# Designing a minibinder against a Rhodobacterales thioesterase domain

A phenylalanine projects from a strand of the target, a thioesterase domain-containing protein from Rhodobacterales, and nonpolar side chains of a 70-residue minibinder gather around its ring.

Target sequence: MIAIETAQDFLKDNFAQWILDMGIEVTDMSDDGATLEIPITPHIERVGGIVCGQALSSLADTAMVFACFSAMDGFKPVATTNLETRFLSGAKGERITCAARVIKQGRSLIFCEATLTAMPSARAVASASATFFVPN

Starting binder: GPVTKDETLDKMDDAVVKASDEMKATGESSASVTVIDPEGRLEVDLDMTVDYDGDILLSADLKFKLTFNN

The two are predicted to dock like this:
Amino acid sequence: MIAIETAQDFLKDNFAQWILDMGIEVTDMSDDGATLEIPITPHIERVGGIVCGQALSSLADTAMVFACFSAMDGFKPVATTNLETRFLSGAKGERITCAARVIKQGRSLIFCEATLTAMPSARAVASASATFFVPN
Amino acid sequence: GPVTKDETLDKMDDAVVKASDEMKATGESSASVTVIDPEGRLEVDLDMTVDYDGDILLSADLKFKLTFNN
Repeated sequence: MIAIETAQDFLKDNFAQWILDMGIEVTDMSDDGATLEIPITPHIERVGGIVCGQALSSLADTAMVFACFSAMDGFKPVATTNLETRFLSGAKGERITCAARVIKQGRSLIFCEATLTAMPSARAVASASATFFVPN
Repeated sequence: GPVTKDETLDKMDDAVVKASDEMKATGESSASVTVIDPEGRLEVDLDMTVDYDGDILLSADLKFKLTFNN
């Protein structure tokens, strides 16, 4: 099982600066999942203090990649082949928590889903799914 | 019995493995493959293209067509 601090170091060392600029932190790594979190700040908000959909989708994609790392027990590169995000409610509050998990792990495909929650209200604001290709 | 979701995902994965093996054998960046469940209940057709810059995987485009004969 990948330790949280190891996952956080990998994020800091290997992800694009604009992703890091959202302030993503890894808060949990499990056998087949990962939870990542961002603070809600003005640079990801639109009118009314609502988090923009681009930030939610990017957080979800990143979280599901880390769920893949957990399931593979390693930082093998994967490619997102599709990403779907359903926006359920306007996202506002102090932070967004994204809980991602692996639905099915094949030899070359990993299927994932994620739920995004605004905190502290605990309001579900988005759900996401994705399929990842694992090169040999 | 009818094909389950789990069996469907398994066959999609089988198709990707097969396409990957064909691309390794030919040296090409794309392949088209068909995988059929042994009882003929599901056919998976896959067109797959991968893009590398040296050893770095840049993208993977997977187009699936699923045909159910339940």

That ring is target Phe133. Nearby, the binder's first helix lies along target Lys104, Phe111 and the Gly106–Ser108 loop. All structures here are modeled, so every effect on binding is a prediction rather than a measurement. Each mutant changes the binder and is compared with the parent sequence, the best design so far.

## Mutant 1

The changes are p.Leu9Ser + p.Asp13Glu, in the first helix. Leu9 rests against target Lys104 and Phe111, while Asp13 hydrogen-bonds to the backbone of target Arg107, Ser108 and Leu109. Incorporating the pair is predicted to reduce affinity sharply. No reliable pose emerges, perhaps because nonpolar packing and loop recognition are disturbed together. The parent sequence stays.

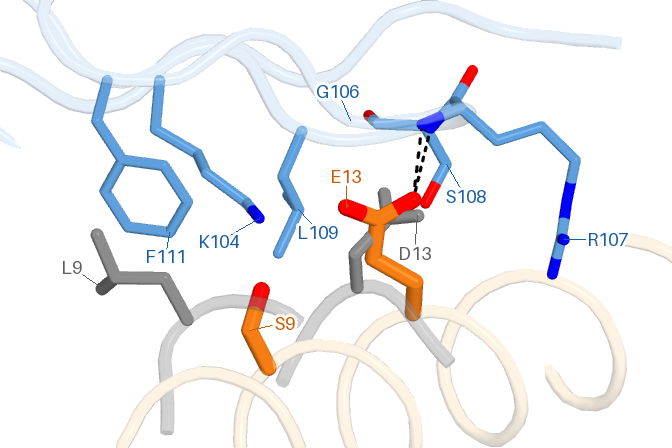
p.Asp13Glu and p.Leu9Ser by target Lys104, Gly106–Leu109 and Phe111, with old side chains gray, new ones orange and target residues blue. These views use one predicted model apiece and draw its polar contacts as dashes; the description keeps to bonds found in a majority of the models.

## Mutant 2

In p.Val16Lys + p.Val50Ile + p.Tyr52Leu, both original valines touch target Phe133, helical Val16 also meets target Ser108 and Leu109, and Tyr52 grazes target Pro135. This one is flagged as probably far looser than the parent sequence and is dropped. The model cannot place it confidently; a charged lysine may suit this largely nonpolar patch poorly.

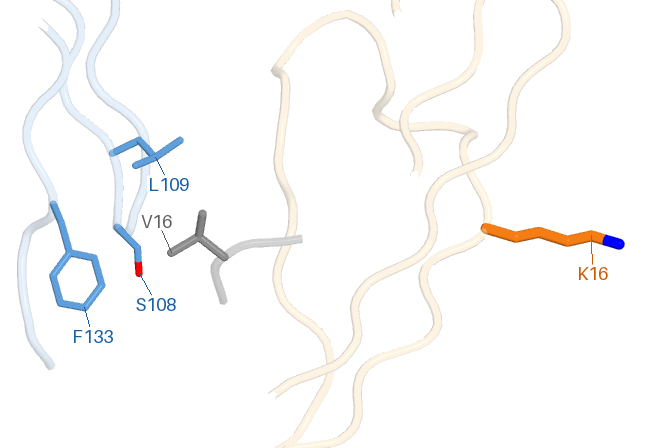
p.Val16Lys laid onto the earlier pose, with target Ser108, Leu109 and Phe133.

## Mutant 3

The change p.Val17Thr replaces a helix residue lying against target Arg107. As modeled, it appears to enhance binding, and it is carried forward. Thr17 keeps that contact and adds a hydrogen bond to target Ser108. The likely advantage is that threonine retains valine's branched shape while offering a hydroxyl to a polar loop.

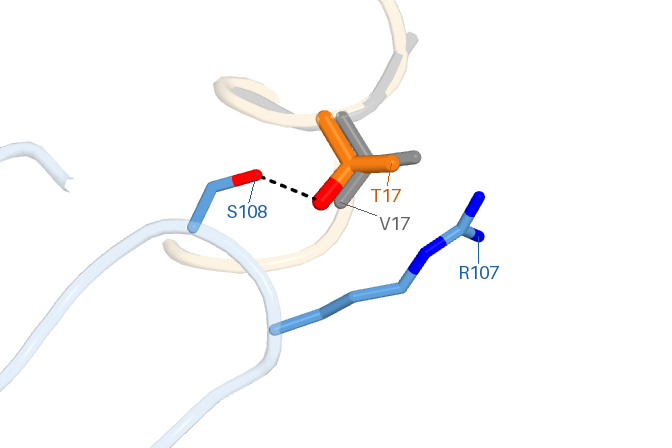
p.Val17Thr beside target Arg107 and Ser108.

## Mutant 4

Here p.Lys5Leu alters a helix position with no stable target contact. Basically, it moves predicted binding neither way and is not kept. Leucine finds no partner either, which probably explains the indifference.

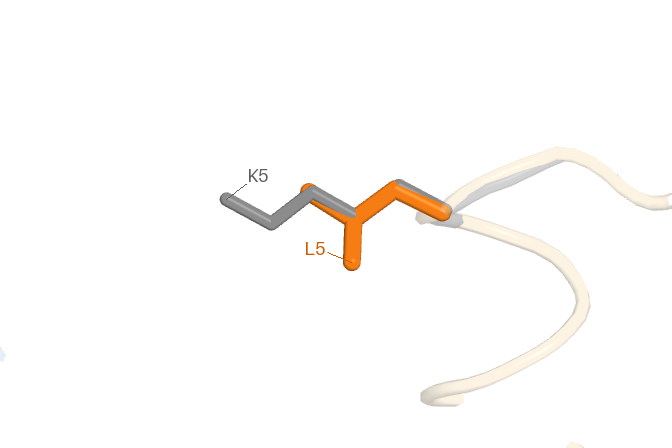
p.Lys5Leu, with no target residue close enough to draw.

## Mutant 5

Now p.Asp13Glu comes alone, lengthening the side chain that holds the backbone of target Arg107–Leu109. Introduced into the binder, it gives a lower predicted affinity, so aspartate stays.

Glu13 keeps the backbone bonds, and both it and binder Asp10 form salt bridges with target Arg107. However, Asp10 gives up target Lys104, and binder Val16 and Thr17 lose their contacts with target Ser108. One extra methylene seems to rearrange the polar network at a cost the new salt bridges do not repay.

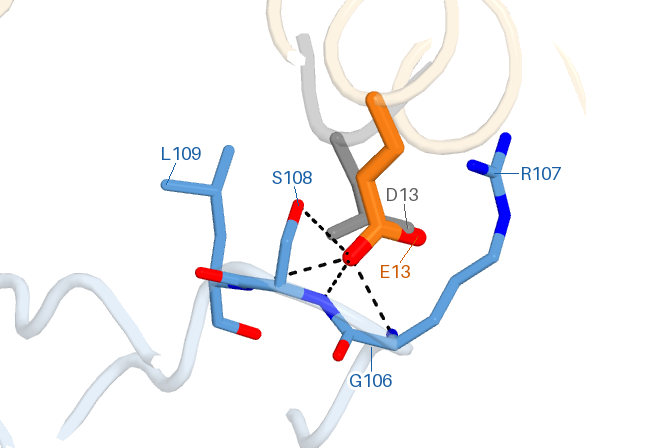
p.Asp13Glu against target Gly106–Leu109.

## Mutant 6

The pair p.Leu9Ile + p.Leu57Ile replaces a helix leucine touching target Lys104 and Phe111 and a third-strand leucine touching target Ala79, Phe133 and Pro135. Incorporating both is expected to reduce affinity, and neither is retained. The isoleucines meet the same partners, so the contacts do not explain the decline.

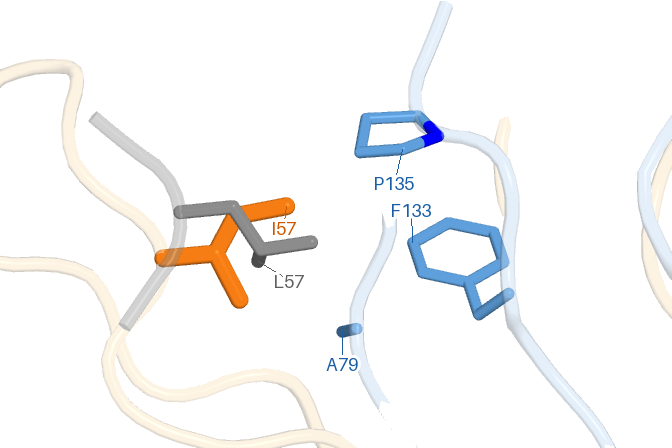
p.Leu57Ile among target Ala79, Phe133 and Pro135.

## Mutant 7

With p.Asp13Glu + p.Tyr52Phe, the loop-binding aspartate changes alongside a second-strand tyrosine that brushes target Pro135. The prediction flags much looser binding, and the parent sequence stands. No dependable pose forms. Glutamate is unfavorable alone, and removing the tyrosine hydroxyl may add to the cost.

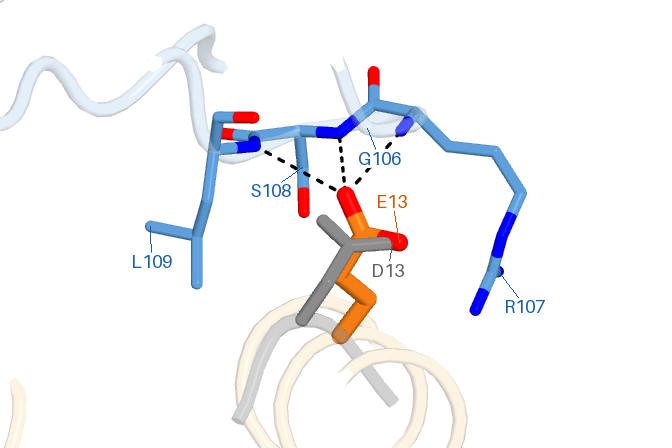
p.Asp13Glu near target Gly106–Leu109.

## Mutant 8

On the third strand, p.Leu62Phe enlarges a residue that contacts target Thr81. The modeled change appears to leave binding about the same and is not adopted. The ring reaches target Phe133, but binder Ala60 loses that partner, binder Leu57 leaves target Ala79, and binder Lys24 loses a hydrogen bond to target Asn136. Gains and losses plausibly cancel.

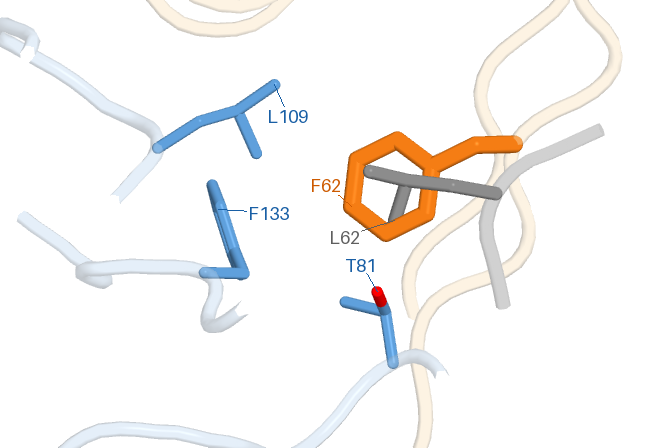
p.Leu62Phe with target Thr81, Leu109 and Phe133.

## Mutant 9

The helix receives p.Leu9Tyr + p.Val16Ala. Leu9 touches target Lys104 and Phe111, and Val16 touches target Ser108, Leu109 and Phe133. The pair pushes predicted binding upward and enters the parent sequence.

Tyr9 keeps leucine's partners and adds target Ile103, while Ala16 retains only Leu109. Binder Met12, Val50 and Leu57 gain packing against target Phe111, Phe133 and Val78, respectively. Added bulk at one position and less at the other may seat the binder better, though neither change can be credited alone.

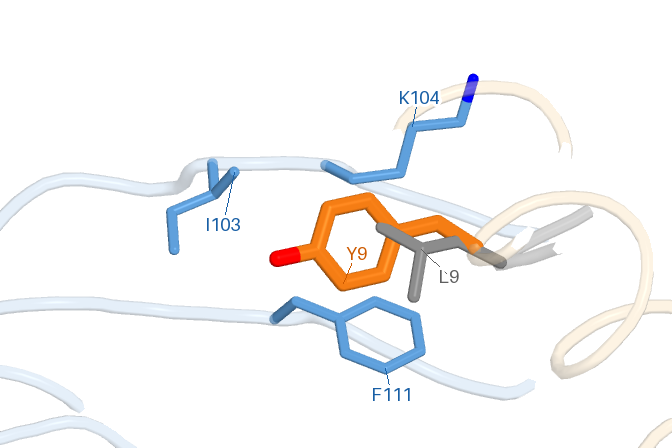
p.Leu9Tyr beside target Ile103, Lys104 and Phe111.

## Mutant 10

The change p.Lys24Glu reverses the charge of a helix residue hydrogen-bonded to target Asn136. Once it is introduced, computed affinity is roughly conserved, and the parent sequence stays. Glu24 only skims Asn136, and binder Val50 and Leu57 lose some packing, suggesting that these contacts contribute little.

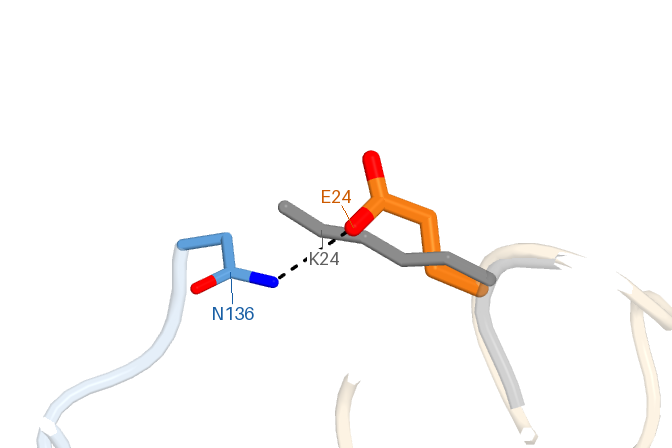
p.Lys24Glu near target Asn136.

## Mutant 11

The set p.Asp13Asn + p.Asp14Ser + p.Ala60Ile alters the loop-binding aspartate, a neighbor with no steady partner, and a third-strand alanine against target Phe133. Incorporating it is predicted to reduce affinity greatly, so it is discarded. No trustworthy pose results. Asparagine lacks the charge that suits backbone NH groups, and isoleucine may crowd the target's ring; either could contribute.

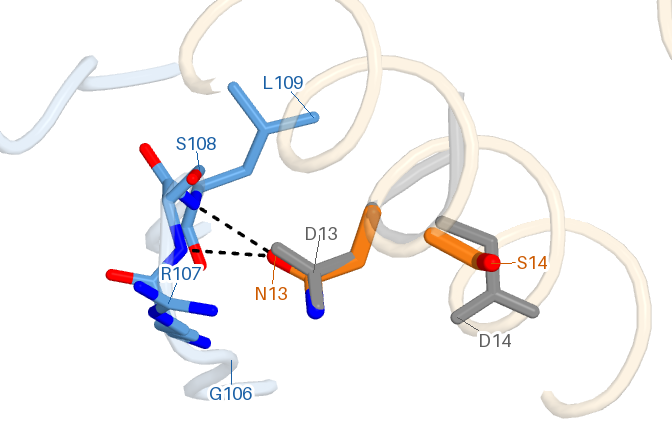
p.Asp13Asn and p.Asp14Ser by target Gly106–Leu109.

## Mutant 12

Next is p.Thr17Ile + p.Lys24Leu + p.Leu62Ala. Thr17 and Lys24 hydrogen-bond to target Ser108 and Asn136, respectively, and Leu62 touches target Thr81 and Leu109. Flagged as probably looser in the model, this mutant is set aside. Both hydrogen bonds vanish, Ala62 falls short of Leu109, and binder Asp6 loses its salt bridge to target Lys104. The cost may be spread among these losses.

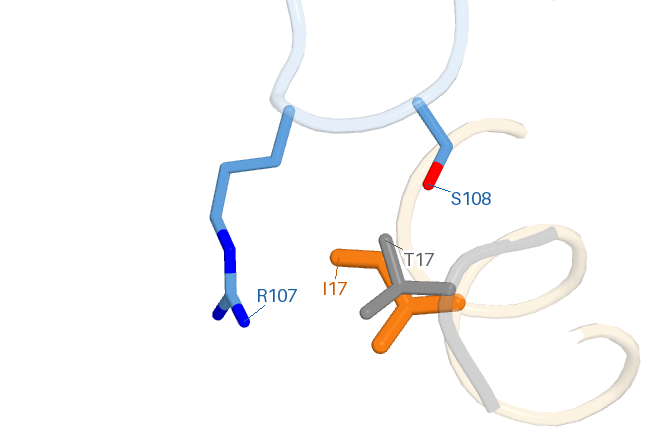
p.Thr17Ile beside target Arg107 and Ser108.

## Mutant 13

In p.Asp6Trp + p.Met12Val + p.Ala60Leu, the original residues engage target Lys104, Phe111 and Phe133, in that order. The modeled combination appears to impair binding severely and is dropped. Trp6 trades the salt bridge for contact with target Ile103, and Val12 hardly reaches Phe111. Leu60 touches target Thr81 and Phe133, but binder Val50 and Leu57 lose packing, possibly because its bulk lifts the sheet.

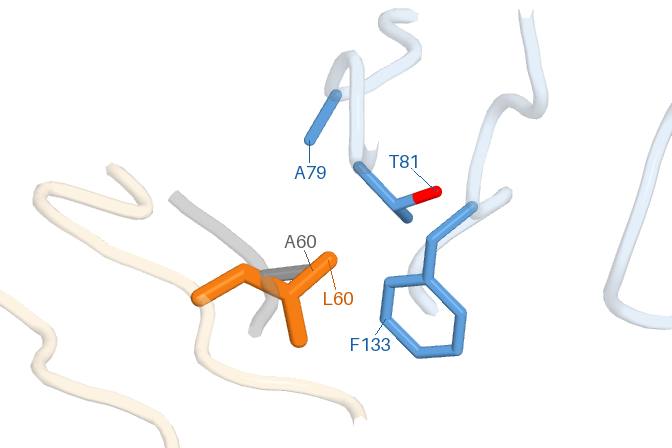
p.Ala60Leu with target Ala79, Thr81 and Phe133.

## Mutant 14

The changes are p.Ser20Ala + p.Asp61Ser + p.Lys63Asn. Helical Ser20 grazes target Phe133 and Asn136, while the two strand residues have no stable target partners. Together they push predicted binding upward, and all are carried forward. None of the new residues steadily touches the target, so contacts offer no explanation. Alanine's preference for helices is one untested possibility.

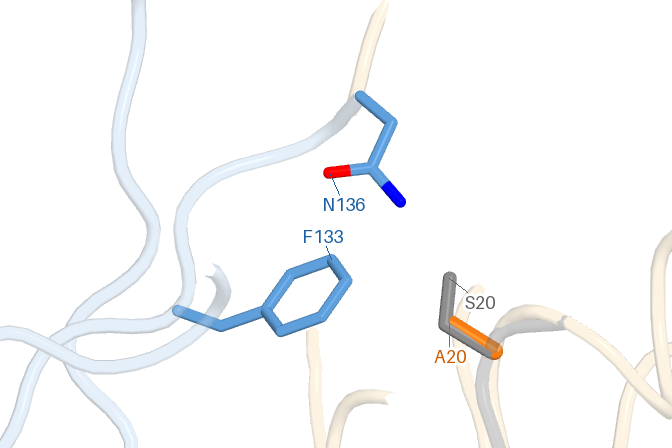
p.Ser20Ala near target Phe133 and Asn136.

## Mutant 15

Here p.Asp6Ser + p.Tyr9Phe + p.Ala60Ile alters a salt bridge to target Lys104, the ring against target Ile103, Lys104 and Phe111, and the methyl against target Phe133. With these introduced, predicted affinity is badly compromised, and the parent sequence holds.

The pose shifts. Ser6 hydrogen-bonds to Lys104, but both salt bridges to that lysine disappear. Phe9 leaves Ile103 and gains target Gln105, Gly106 and Leu109, while Ile60 loses Phe133. Weaker charge pairing and a bulkier strand may together displace the binder.

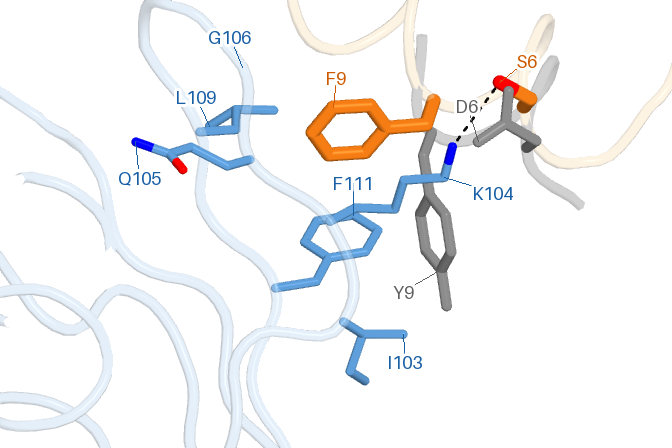
p.Tyr9Phe and p.Asp6Ser with target Ile103–Gly106, Leu109 and Phe111.

## Mutant 16

The set p.Asp13Phe + p.Tyr52His + p.Ala60Met replaces residues contacting the target's loop backbone, Pro135 and Phe133, respectively. Incorporating it is expected to cut affinity steeply, and it is not kept. The model settles on no convincing pose. A phenyl side chain cannot reproduce aspartate's hydrogen bonds, a likely contributor, though the other changes may matter too.

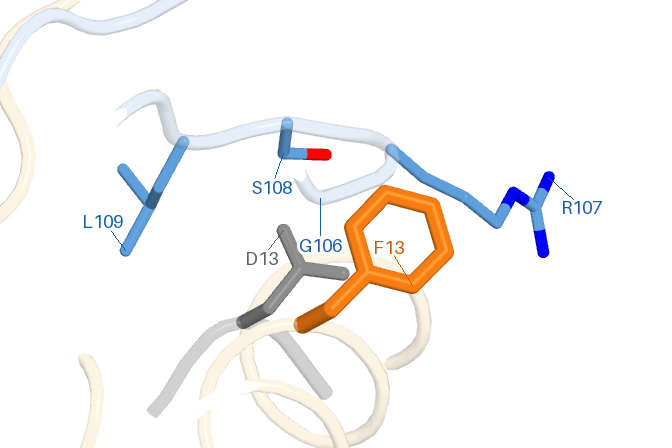
p.Asp13Phe laid onto the earlier pose, with target Gly106–Leu109.

## Mutant 17

In p.Ala16Gly + p.Asp21Glu + p.Leu62Phe, the original Ala16 touches target Leu109, Asp21 has no steady partner, and Leu62 meets target Thr81 and Leu109. The prediction flags this as probably far looser than the parent sequence, which remains in place.

Gly16 loses Leu109, Glu21 merely brushes target Arg107, and Phe62 adds target Phe133 as binder Leu57 leaves target Val78. Since p.Leu62Phe alone is about neutral in an earlier parent sequence, suspicion falls on glycine, which removes a packing methyl and tends to destabilize helices.

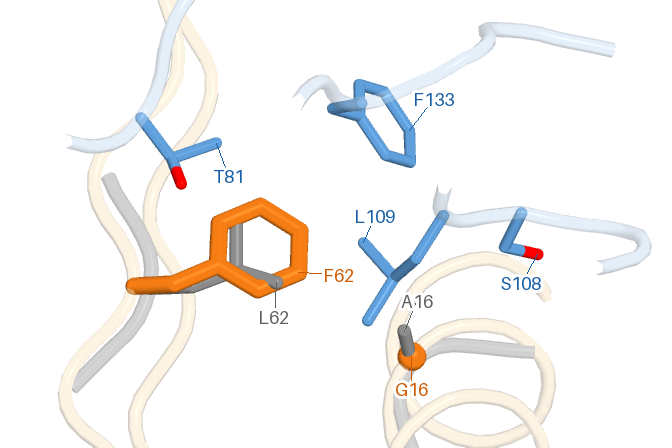
p.Leu62Phe and p.Ala16Gly with target Thr81, Ser108, Leu109 and Phe133.

## The resulting design

The overall best is mutant 14, predicted to bind far better than the start, with a confidently modeled interface. It carries p.Leu9Tyr + p.Val16Ala + p.Val17Thr + p.Ser20Ala + p.Asp61Ser + p.Lys63Asn.

Final binder: GPVTKDETYDKMDDAATKAADEMKATGESSASVTVIDPEGRLEVDLDMTVDYDGDILLSASLNFKLTFNN

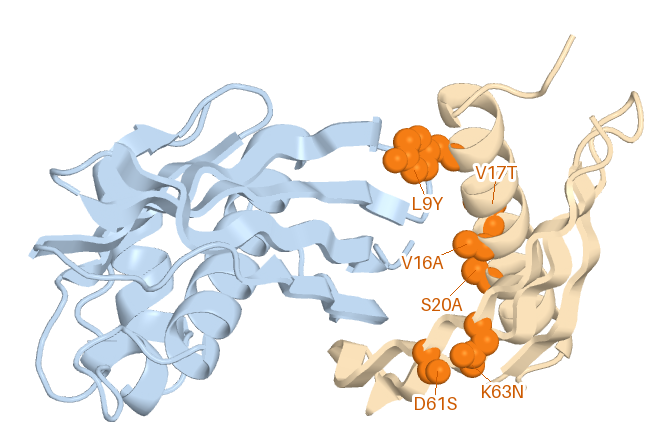
The whole final complex, target pale blue and binder pale orange, with side chains that differ from the start as orange spheres.

## What this target wants

Along the target's loop, the predictions favor precisely sized polar side chains: binder Asp13 for the Arg107–Leu109 backbone and binder Thr17 for Ser108. Single changes support both choices. Acidic residues at binder positions 6 and 10 pair with target Lys104.

For packing, they favor binder Tyr9 against target Ile103 and Phe111, combined with a small Ala16 against target Leu109. Binder Met12 also covers Phe111, and binder Leu62 and Phe64 meet Leu109. Binder Met48, Val50, Leu57 and Ala60 give target Phe133 a nonpolar surround, while binder Tyr52 rests on target Pro135. Binder positions 5 and 24 appear tolerant of the changes tried singly.

The predictions argue against replacing Asp13, even with glutamate, and against isoleucine at positions 9 and 57 together. Lysine or glycine at 16, loss of the acid at 6, and bulky residues at 60 also look best avoided, although that evidence comes only from combined changes.